# Designing a nanobody against an anti-sigma factor antagonist

The target is an anti-sigma factor antagonist from Chloroflexota. Its site is a mostly helical surface, rich in leucine, with several charged and polar residues.

Target sequence: MEIKTKQLKRVDIIELYGRVDSNSAAQLEEAFKAITSEKRFRIVVDMEHLEYISSRGLRALITALKETRRWNRGDVRLCCIPQRIKLDVFDLTGLTPLFKIYSSSVEAVGSF

Starting nanobody: QVQLVESGGGVVQAGGSLRLSCAASGSNFKLLIMAWYRQAPGNVRRLVAAINAKGGRTNYEDSVRGRFTISRDNAENTVSLQMNSLKPEDTAIYYCNVLGFDDALLELYESWGQGTQVTVSS

Predicted structure:
């Protein structure tokens, strides 16, 4: 599993590559903390290359969603979700409505 | 917060059938997913089958599709795995798993059973 981060002027992008399993979900948690610790709360998670996400990985997303939304200071928005991940994870769990989801990173960034 | 009790494991000959059962108990909570995982010796734990809380959707590992059936009983908070046409490759510890969510707190939680052994002899 690999995480790449990009810092734009107003928005941060987290790109996920491979598998966010129980062992690697901590890296995702730390990526979110690094951003929010710098008082940046507009985060796009690009899932184009995501192959798998565990329940701990989902928890990391939800925790970041909660943190960024406090006092209306931001959000975590998702883009480029592979159809299998959308169906087997987000739709299956019923968690899809928690997130704003876009087909491209440009749209997700522009939504802020 | 959820306790899981598995049953139904055992030893069976190839071609045979077993039915696993898992009862969930605990505080009031919203169960999103009930699932079975398995772990063969020397391997990682892998998803076998999952069913969403409303029962409309299932997901199966390719190697068990058509042979295994996951089902749930809403009144009993029970998930079952009917395993037909068992093969020696199905030998593993089978674990019950639930994924729950608290809308008010925005908290996701996961619980695991202790596992039940399934052994399929040639």
């Amino acid at each position: 599993m690999e995480i790449k981060t990009k810092q734009l002027k107003r928005v941060d992008i987290i790109e996920l590559y491979g598998r966010v399993d129980s062992n690697s979900a901590a890296q995702l948690e730390e990526a979110f903390k690094a951003i929010t610790s710098e008082k940046r709360f507009r985060i796009v998670v690009d899932m184009e290359h995501l192959e798998y996400i565990s329940s701990r990985g989902l928890r990391a997303l939800i925790t970041a969603l909660k943190e960024t939304r406090r006092w209306n200071r931001g959000d975590v928005r998702l883009c480029c979700i592979p159809q299998r991940i959308k169906l087997d994870v987000f739709d299956l769990t019923g968690l899809t409505p928690l997130f704003k989801i876009y087909s491209s990173s440009v749209e997700a960034v522009g939504s802020f | 917060q959820v306790q899981l009790v598995e049953s139904g494991g055992g030893v069976v000959q190839a071609g045979g059938s077993l039915r696993l059962s898992c009862a969930a108990s605990g505080s009031n909570f919203k169960l999103l997913i009930m699932a079975w995982y398995r772990q063969a010796p020397g391997n990682v734990r892998r998803l076998v089958a999952a069913i969403n809380a409303k029962g409309g959707r299932t997901n199966y590992e390719d190697s068990v599709r058509g042979r295994f059936t996951i089902s749930r009983d809403n009144a009993e908070n029970t998930v079952s795995l009917q395993m037909n046409s068992l093969k020696p490759e199905d030998t593993a510890i089978y674990y019950c798993n639930v994924l729950g969510f608290d809308d008010a707190l925005l908290e996701l939680y996961e619980s695991w059973g202790q596992g039940t052994q399934v052994t399929v002899s040639s």

All structures and outcomes here are computed rather than measured. Numbering runs sequentially along each chain, without an antibody scheme. Each trial makes substitutions in the incumbent, the best binder so far.

## Leu32Ala and Ile33Thr

Does the Leu32Ala/Ile33Thr variant retain, exceed or fall short of the starting design's predicted binding?

Prediction: It exceeds it and becomes the incumbent. In CDR1, Ala32 gives up leucine's contacts with target Thr93 and Leu95. Thr33 also loses target Thr93, but stays against target Leu92 and hydrogen-bonds to its backbone. The new hydroxyl may help, though neither substitution is tested alone.

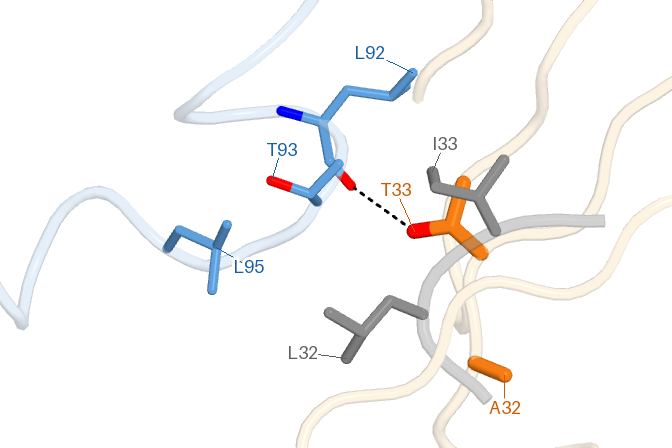
Leu32Ala and Ile33Thr, with old side chains gray, new ones orange, and target Leu92, Thr93 and Leu95 blue. Each close-up shows one of several predicted models, with close polar atoms joined by dashes; some don't hold up in repeat predictions, and the text doesn't count them.

## Ile51Val and Arg57Phe

How does Ile51Val with Arg57Phe fare compared with the incumbent?

Prediction: It fares far worse. In CDR2, position 51 only grazes target Leu92 either way. Phe57 keeps arginine's contact with target Leu92 but loses target Asp91, plausibly a better partner for a positive charge. Binder Asn52 also leaves target Leu92, and new hydrogen bonds to target Asp88 and Lys66 do not compensate.

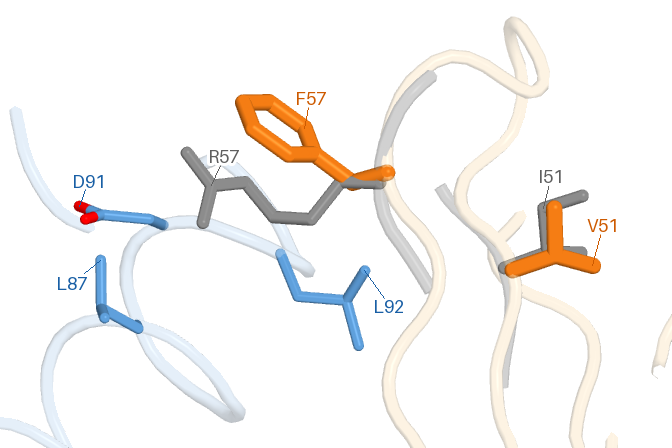
Ile51Val and Arg57Phe beside target Leu87, Asp91 and Leu92.

## Leu99Ser and Leu105Trp

How would you characterise the impact of Leu99Ser and Leu105Trp on the bound state?

Prediction: It is greatly destabilised. In the incumbent's CDR3, Leu99 rests against target Ser55, and Leu105 makes a backbone hydrogen bond to target Lys66. The variant cannot be placed reliably, so lost packing from serine or crowding from tryptophan remains conjecture.

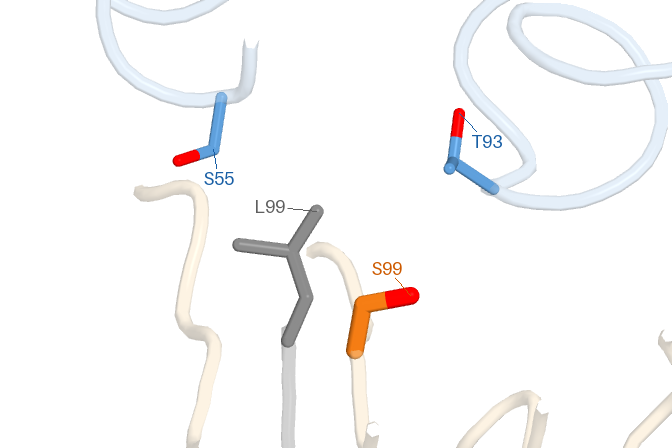
Leu99Ser beside target Ser55 and Thr93.

## Asn59Arg and Leu108Gln

Suppose Asn59Arg and Leu108Gln were present. Would this be a poorer binder?

Prediction: Yes, a much poorer one, with no dependable pose. Binder Asn59, in CDR2, originally meets target Asp88. Leu108, in CDR3, nestles against target Leu58, Arg59 and Ile62, with a backbone hydrogen bond to that arginine. Polar glutamine may suit this largely greasy patch poorly.

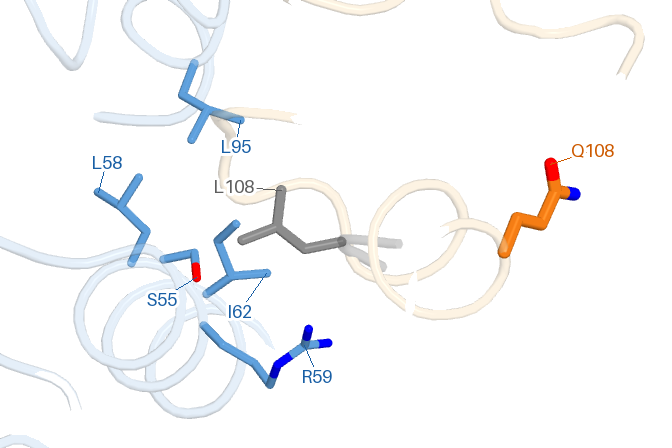
Leu108Gln overlaid on the incumbent's pose, near target Leu58, Arg59 and Ile62.

## Thr33Asp and Leu106Ile

Determine whether Thr33Asp with Leu106Ile retains, exceeds or falls short of the incumbent's predicted binding.

Prediction: It falls far short, and its placement is uncertain. Aspartate would normally be unable to donate a hydrogen bond to the backbone of target Leu92, as threonine can. Isoleucine's branching could also disturb CDR3, where Leu106 leans on target Lys66.

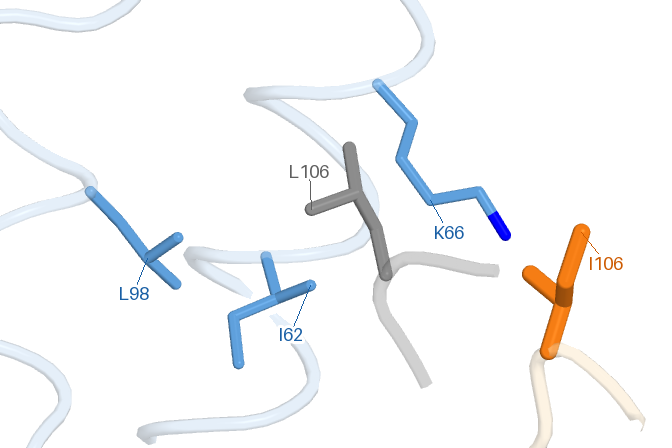
Leu106Ile overlaid on the incumbent's pose, near target Ile62, Lys66 and Leu98.

## Glu107Ser and Leu108Tyr

How does Glu107Ser with Leu108Tyr compare with the incumbent?

Prediction: It fares far worse, yielding no trustworthy pose. Serine cannot form the salt bridge that Glu107, in CDR3, makes with target Lys66. Tyrosine may be too bulky for leucine's place against target Leu58, Arg59 and Ile62.

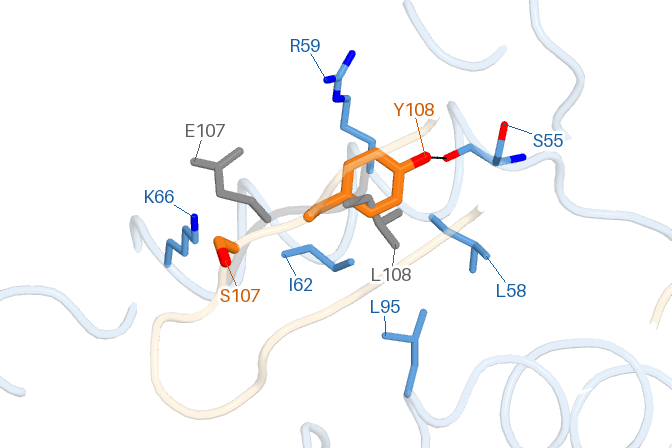
Glu107Ser and Leu108Tyr beside target Leu58, Arg59, Ile62 and Lys66.

## Phe101Leu and Glu107Arg

What do Phe101Leu and Glu107Arg do to the bound state?

Prediction: It is essentially unaltered, and the incumbent stays. In CDR3, Leu101 keeps phenylalanine's contacts with target Leu95 and Leu98 but not Ile62. Arg107 forfeits the salt bridge and merely brushes target Ile62. Binder Leu106 gains target Leu98, while binder Leu108 loses its backbone hydrogen bond. The salt bridge appears dispensable in this combination.

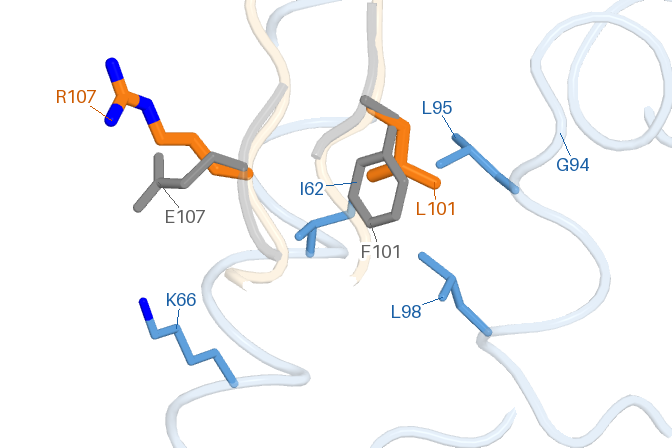
Phe101Leu and Glu107Arg beside target Ile62, Lys66, Leu95 and Leu98.

## Leu105His and Leu108Thr

With Leu105His and Leu108Thr, would the nanobody become a poorer binder?

Prediction: Yes, a far poorer one. His105 loses the backbone hydrogen bond to target Lys66. Thr108 still meets target Arg59 and Ile62, but loses target Leu58 and its own backbone bond, perhaps because threonine is too short. A new salt bridge from binder Glu110 to target Arg59 does not rescue it.

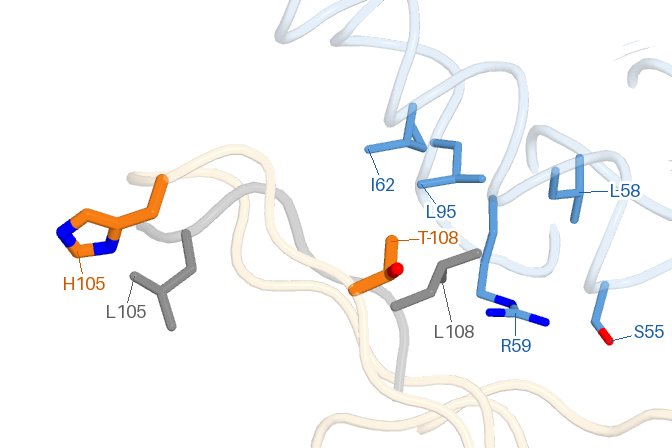
Leu105His and Leu108Thr with target Leu58, Arg59 and Ile62.

## Thr33Ser and Leu108Glu

Does Thr33Ser with Leu108Glu match, exceed or fall short of the incumbent's predicted binding?

Prediction: It falls far short, without a reliable pose. Serine keeps a hydroxyl but offers less surface to target Leu92. Glutamate would bring a charge against target Leu58 and Ile62, probably a costly move despite nearby target Arg59.

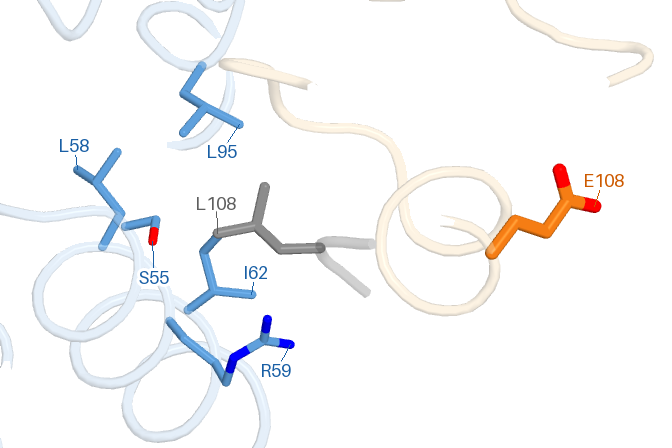
Leu108Glu overlaid on the incumbent's pose, near target Leu58, Arg59 and Ile62.

## Thr33Ser and Leu108Tyr

How does Thr33Ser with Leu108Tyr fare relative to the incumbent?

Prediction: It fares much worse. Ser33 loses the hydrogen bond and only skims target Leu92 and Thr93, while Tyr108 keeps just target Ile62. Binder Arg57 and Leu99 also lose their packing against target Asp91 and Ser55, respectively, suggesting a broadly loosened fit.

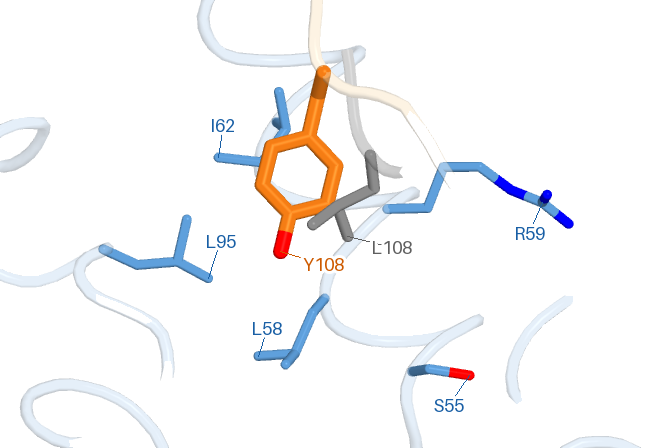
Leu108Tyr beside target Leu58, Arg59 and Ile62.

## Arg57Asp and Asp103Ser

How do Arg57Asp and Asp103Ser affect the bound state?

Prediction: It is destabilised. Asp57 loses target Asp91, possibly through charge repulsion, and scarcely reaches target Leu92. CDR3 position 103 has no lasting contact either way. Elsewhere, contacts reshuffle: binder Asn59 gains a hydrogen bond to target Asp88, while binder Leu105 loses its bond to target Lys66.

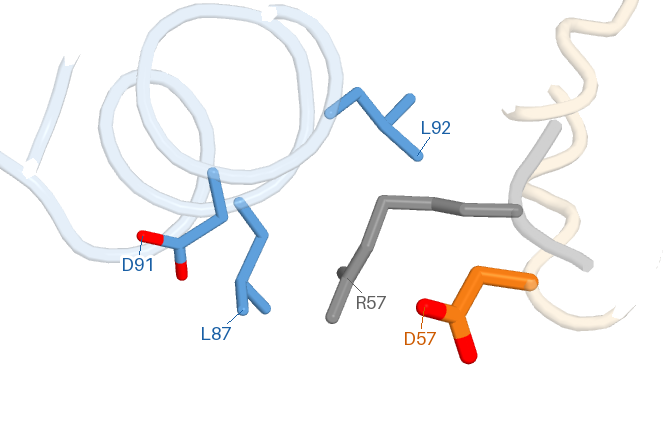
Arg57Asp beside target Leu87, Asp91 and Leu92.

## Leu105Glu and Leu108Tyr

Suppose the nanobody carried Leu105Glu and Leu108Tyr. Would it bind less well?

Prediction: Yes, far less well, and no pose is convincing. The bond from position 105 to target Lys66 uses the backbone, so glutamate could in principle keep it. Tyrosine at 108 has now fared badly with three different partners, suggesting that its ring fits poorly by target Leu58 and Ile62.

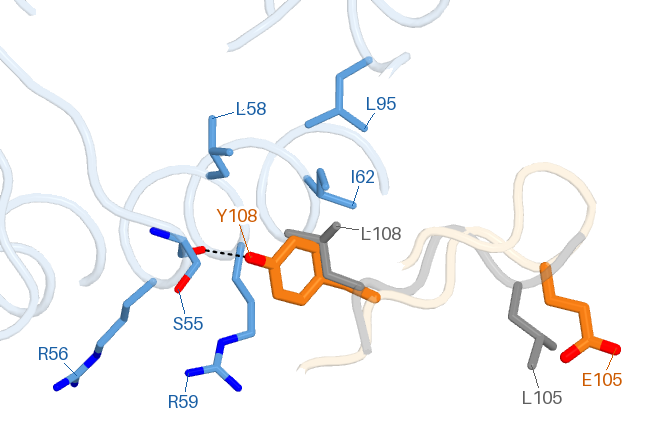
Leu105Glu and Leu108Tyr with target Leu58, Arg59 and Ile62.

## Gly100Tyr and Tyr109Ile

Determine whether Gly100Tyr with Tyr109Ile retains, exceeds or falls short of the incumbent's predicted binding.

Prediction: It roughly retains it, and the incumbent stays. Neither CDR3 position touches the target steadily before or after, which may explain why such different side chains are tolerated.

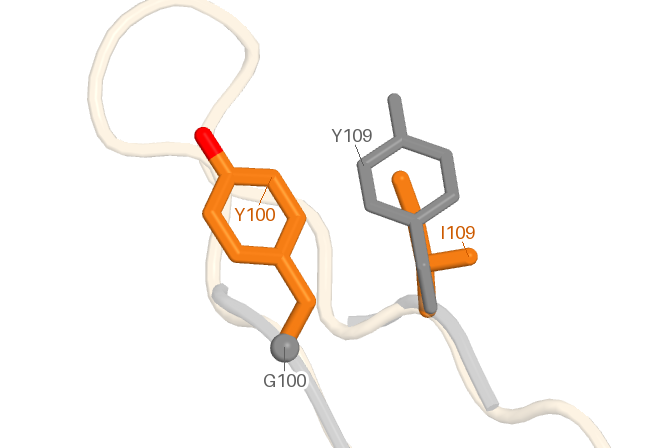
Gly100Tyr and Tyr109Ile, with no target residue close enough to draw.

## Gly56Thr and Gly100Tyr

Briefly, how does Gly56Thr with Gly100Tyr fare compared with the incumbent?

Prediction: It fares better and becomes the incumbent. Neither position 56, in CDR2, nor 100 makes steady target contact in either design, and binder Arg57 loses its packing against target Leu92. Contacts do not explain the gain, although replacing glycines might stiffen the loops.

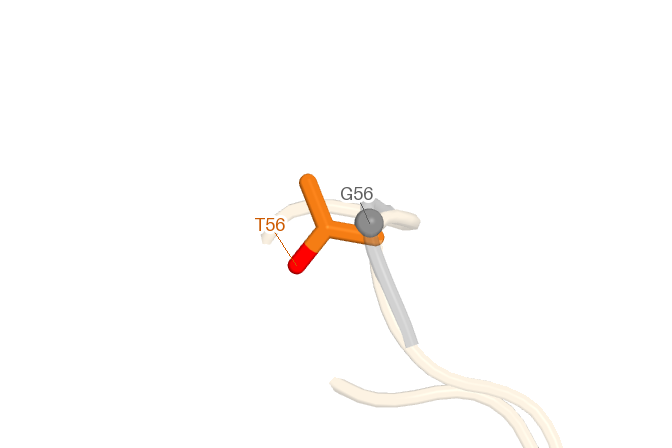
Gly56Thr, with no target residue close enough to draw.

## Asn28Val and Phe101Leu

How would you characterise the effect of Asn28Val and Phe101Leu on the bound state?

Prediction: It is stabilised, and both substitutions are carried forward. CDR1 position 28 stays off the interface. Leu101 again keeps target Leu95 and Leu98 while releasing Ile62, and binder Leu99 and Leu106 gain target Thr93 and Leu98, respectively. A smaller side chain may let CDR3 settle, but Phe101Leu brings no gain alongside Glu107Arg, so credit remains uncertain.

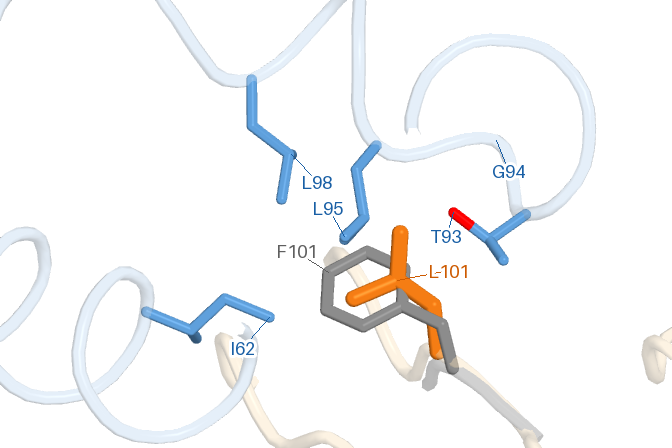
Phe101Leu beside target Ile62, Thr93, Leu95 and Leu98.

## Asp103Glu and Leu106Gly

If Asp103Glu and Leu106Gly were present, would this be a poorer binder?

Prediction: Yes, a poorer one. Glu103 loses aspartate's faint contact with target Leu98. Gly106 gives up leucine's packing against target Lys66 and Leu98, only grazing Ile62 and Lys66. Removing that side chain probably costs both nonpolar contact and loop rigidity.

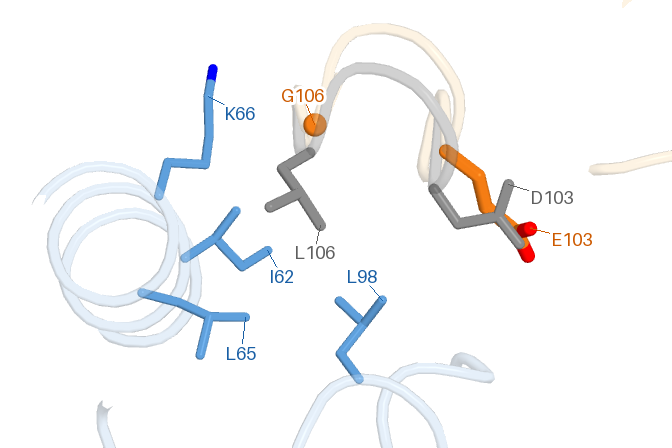
Asp103Glu and Leu106Gly beside target Ile62, Leu65, Lys66 and Leu98.

## Arg57Ser and Leu108Arg

Does Arg57Ser with Leu108Arg retain, exceed or fall short of the incumbent's predicted binding?

Prediction: It falls far short and cannot be positioned with confidence. By now binder Arg57 only brushes target Leu87, Asp91 and Leu92, whereas Leu108 still sits against target Leu58 and Ile62. A long, charged replacement there, beside target Arg59, seems the likelier cause.

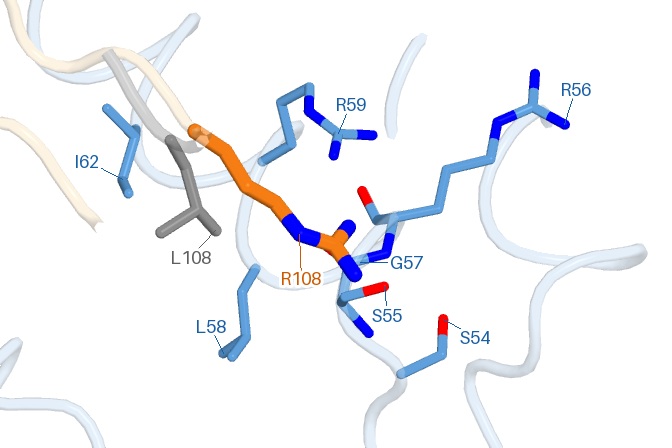
Leu108Arg overlaid on the incumbent's pose, near target Leu58, Arg59 and Ile62.

## Ala50Phe and Thr58Val

How does Ala50Phe with Thr58Val fare beside the incumbent?

Prediction: It fares far worse. In CDR2, position 50 still presses on target Leu92, and position 58 still barely reaches it. These unchanged contacts leave the loss unexplained, though phenylalanine may crowd a space sized for alanine.

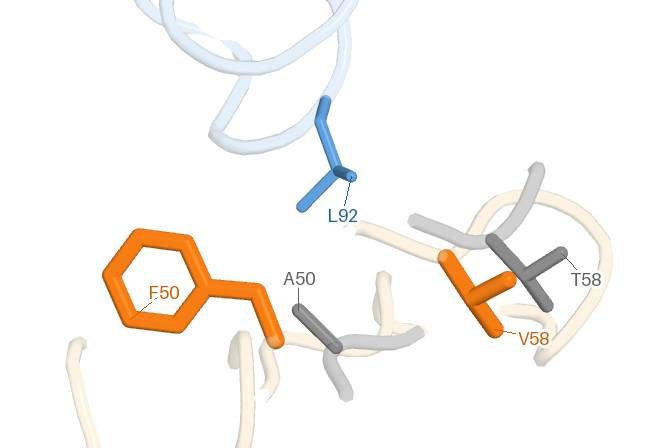
Ala50Phe and Thr58Val beside target Leu92.

## What this target wants from a binder

The best design carries Asn28Val, Leu32Ala, Ile33Thr, Gly56Thr, Gly100Tyr and Phe101Leu. It has a confidently modelled interface and is predicted to bind far better than the start.

Final nanobody: QVQLVESGGGVVQAGGSLRLSCAASGSVFKLATMAWYRQAPGNVRRLVAAINAKGTRTNYEDSVRGRFTISRDNAENTVSLQMNSLKPEDTAIYYCNVLYLDDALLELYESWGQGTQVTVSS

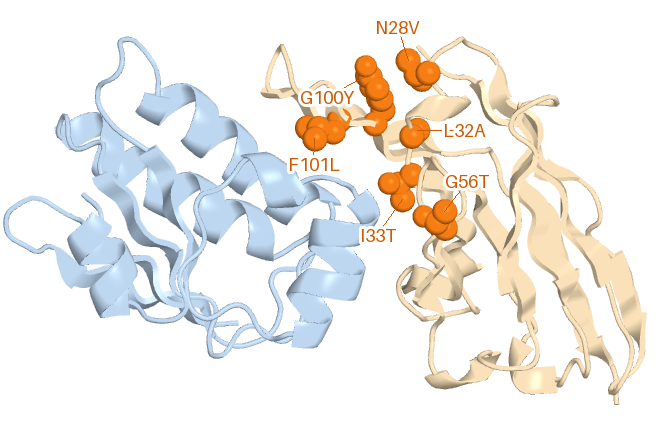
The final complex, with the target pale blue, the binder pale orange and substituted side chains as orange spheres.

The predictions favor a leucine-rich CDR3. Binder Leu108 covers target Leu58 and Ile62, Leu101 covers target Leu95 and Leu98, Leu106 meets target Lys66 and Leu98, and Leu99 meets target Thr93. Binder positions 105 and 108 add backbone hydrogen bonds to target Lys66 and Arg59. Binder Glu110 hydrogen-bonds to target Ser55, while the salt bridge from binder Glu107 to target Lys66 seems negotiable.

Around target Leu92, they favor compact binder residues: Thr33, Ala50 and Asn52, with Asn59 against target Asp88. Replacing binder glycines 56 and 100 together also helps, without direct contact.

Because substitutions come in pairs, individual blame is inferred. The strongest warning is against replacing binder Leu108: every polar, charged or aromatic alternative tried accompanies a large predicted loss. More tentatively, the predictions disfavor aspartate or serine at binder position 33, bulk at 50, aspartate or phenylalanine at 57, and glycine at 106.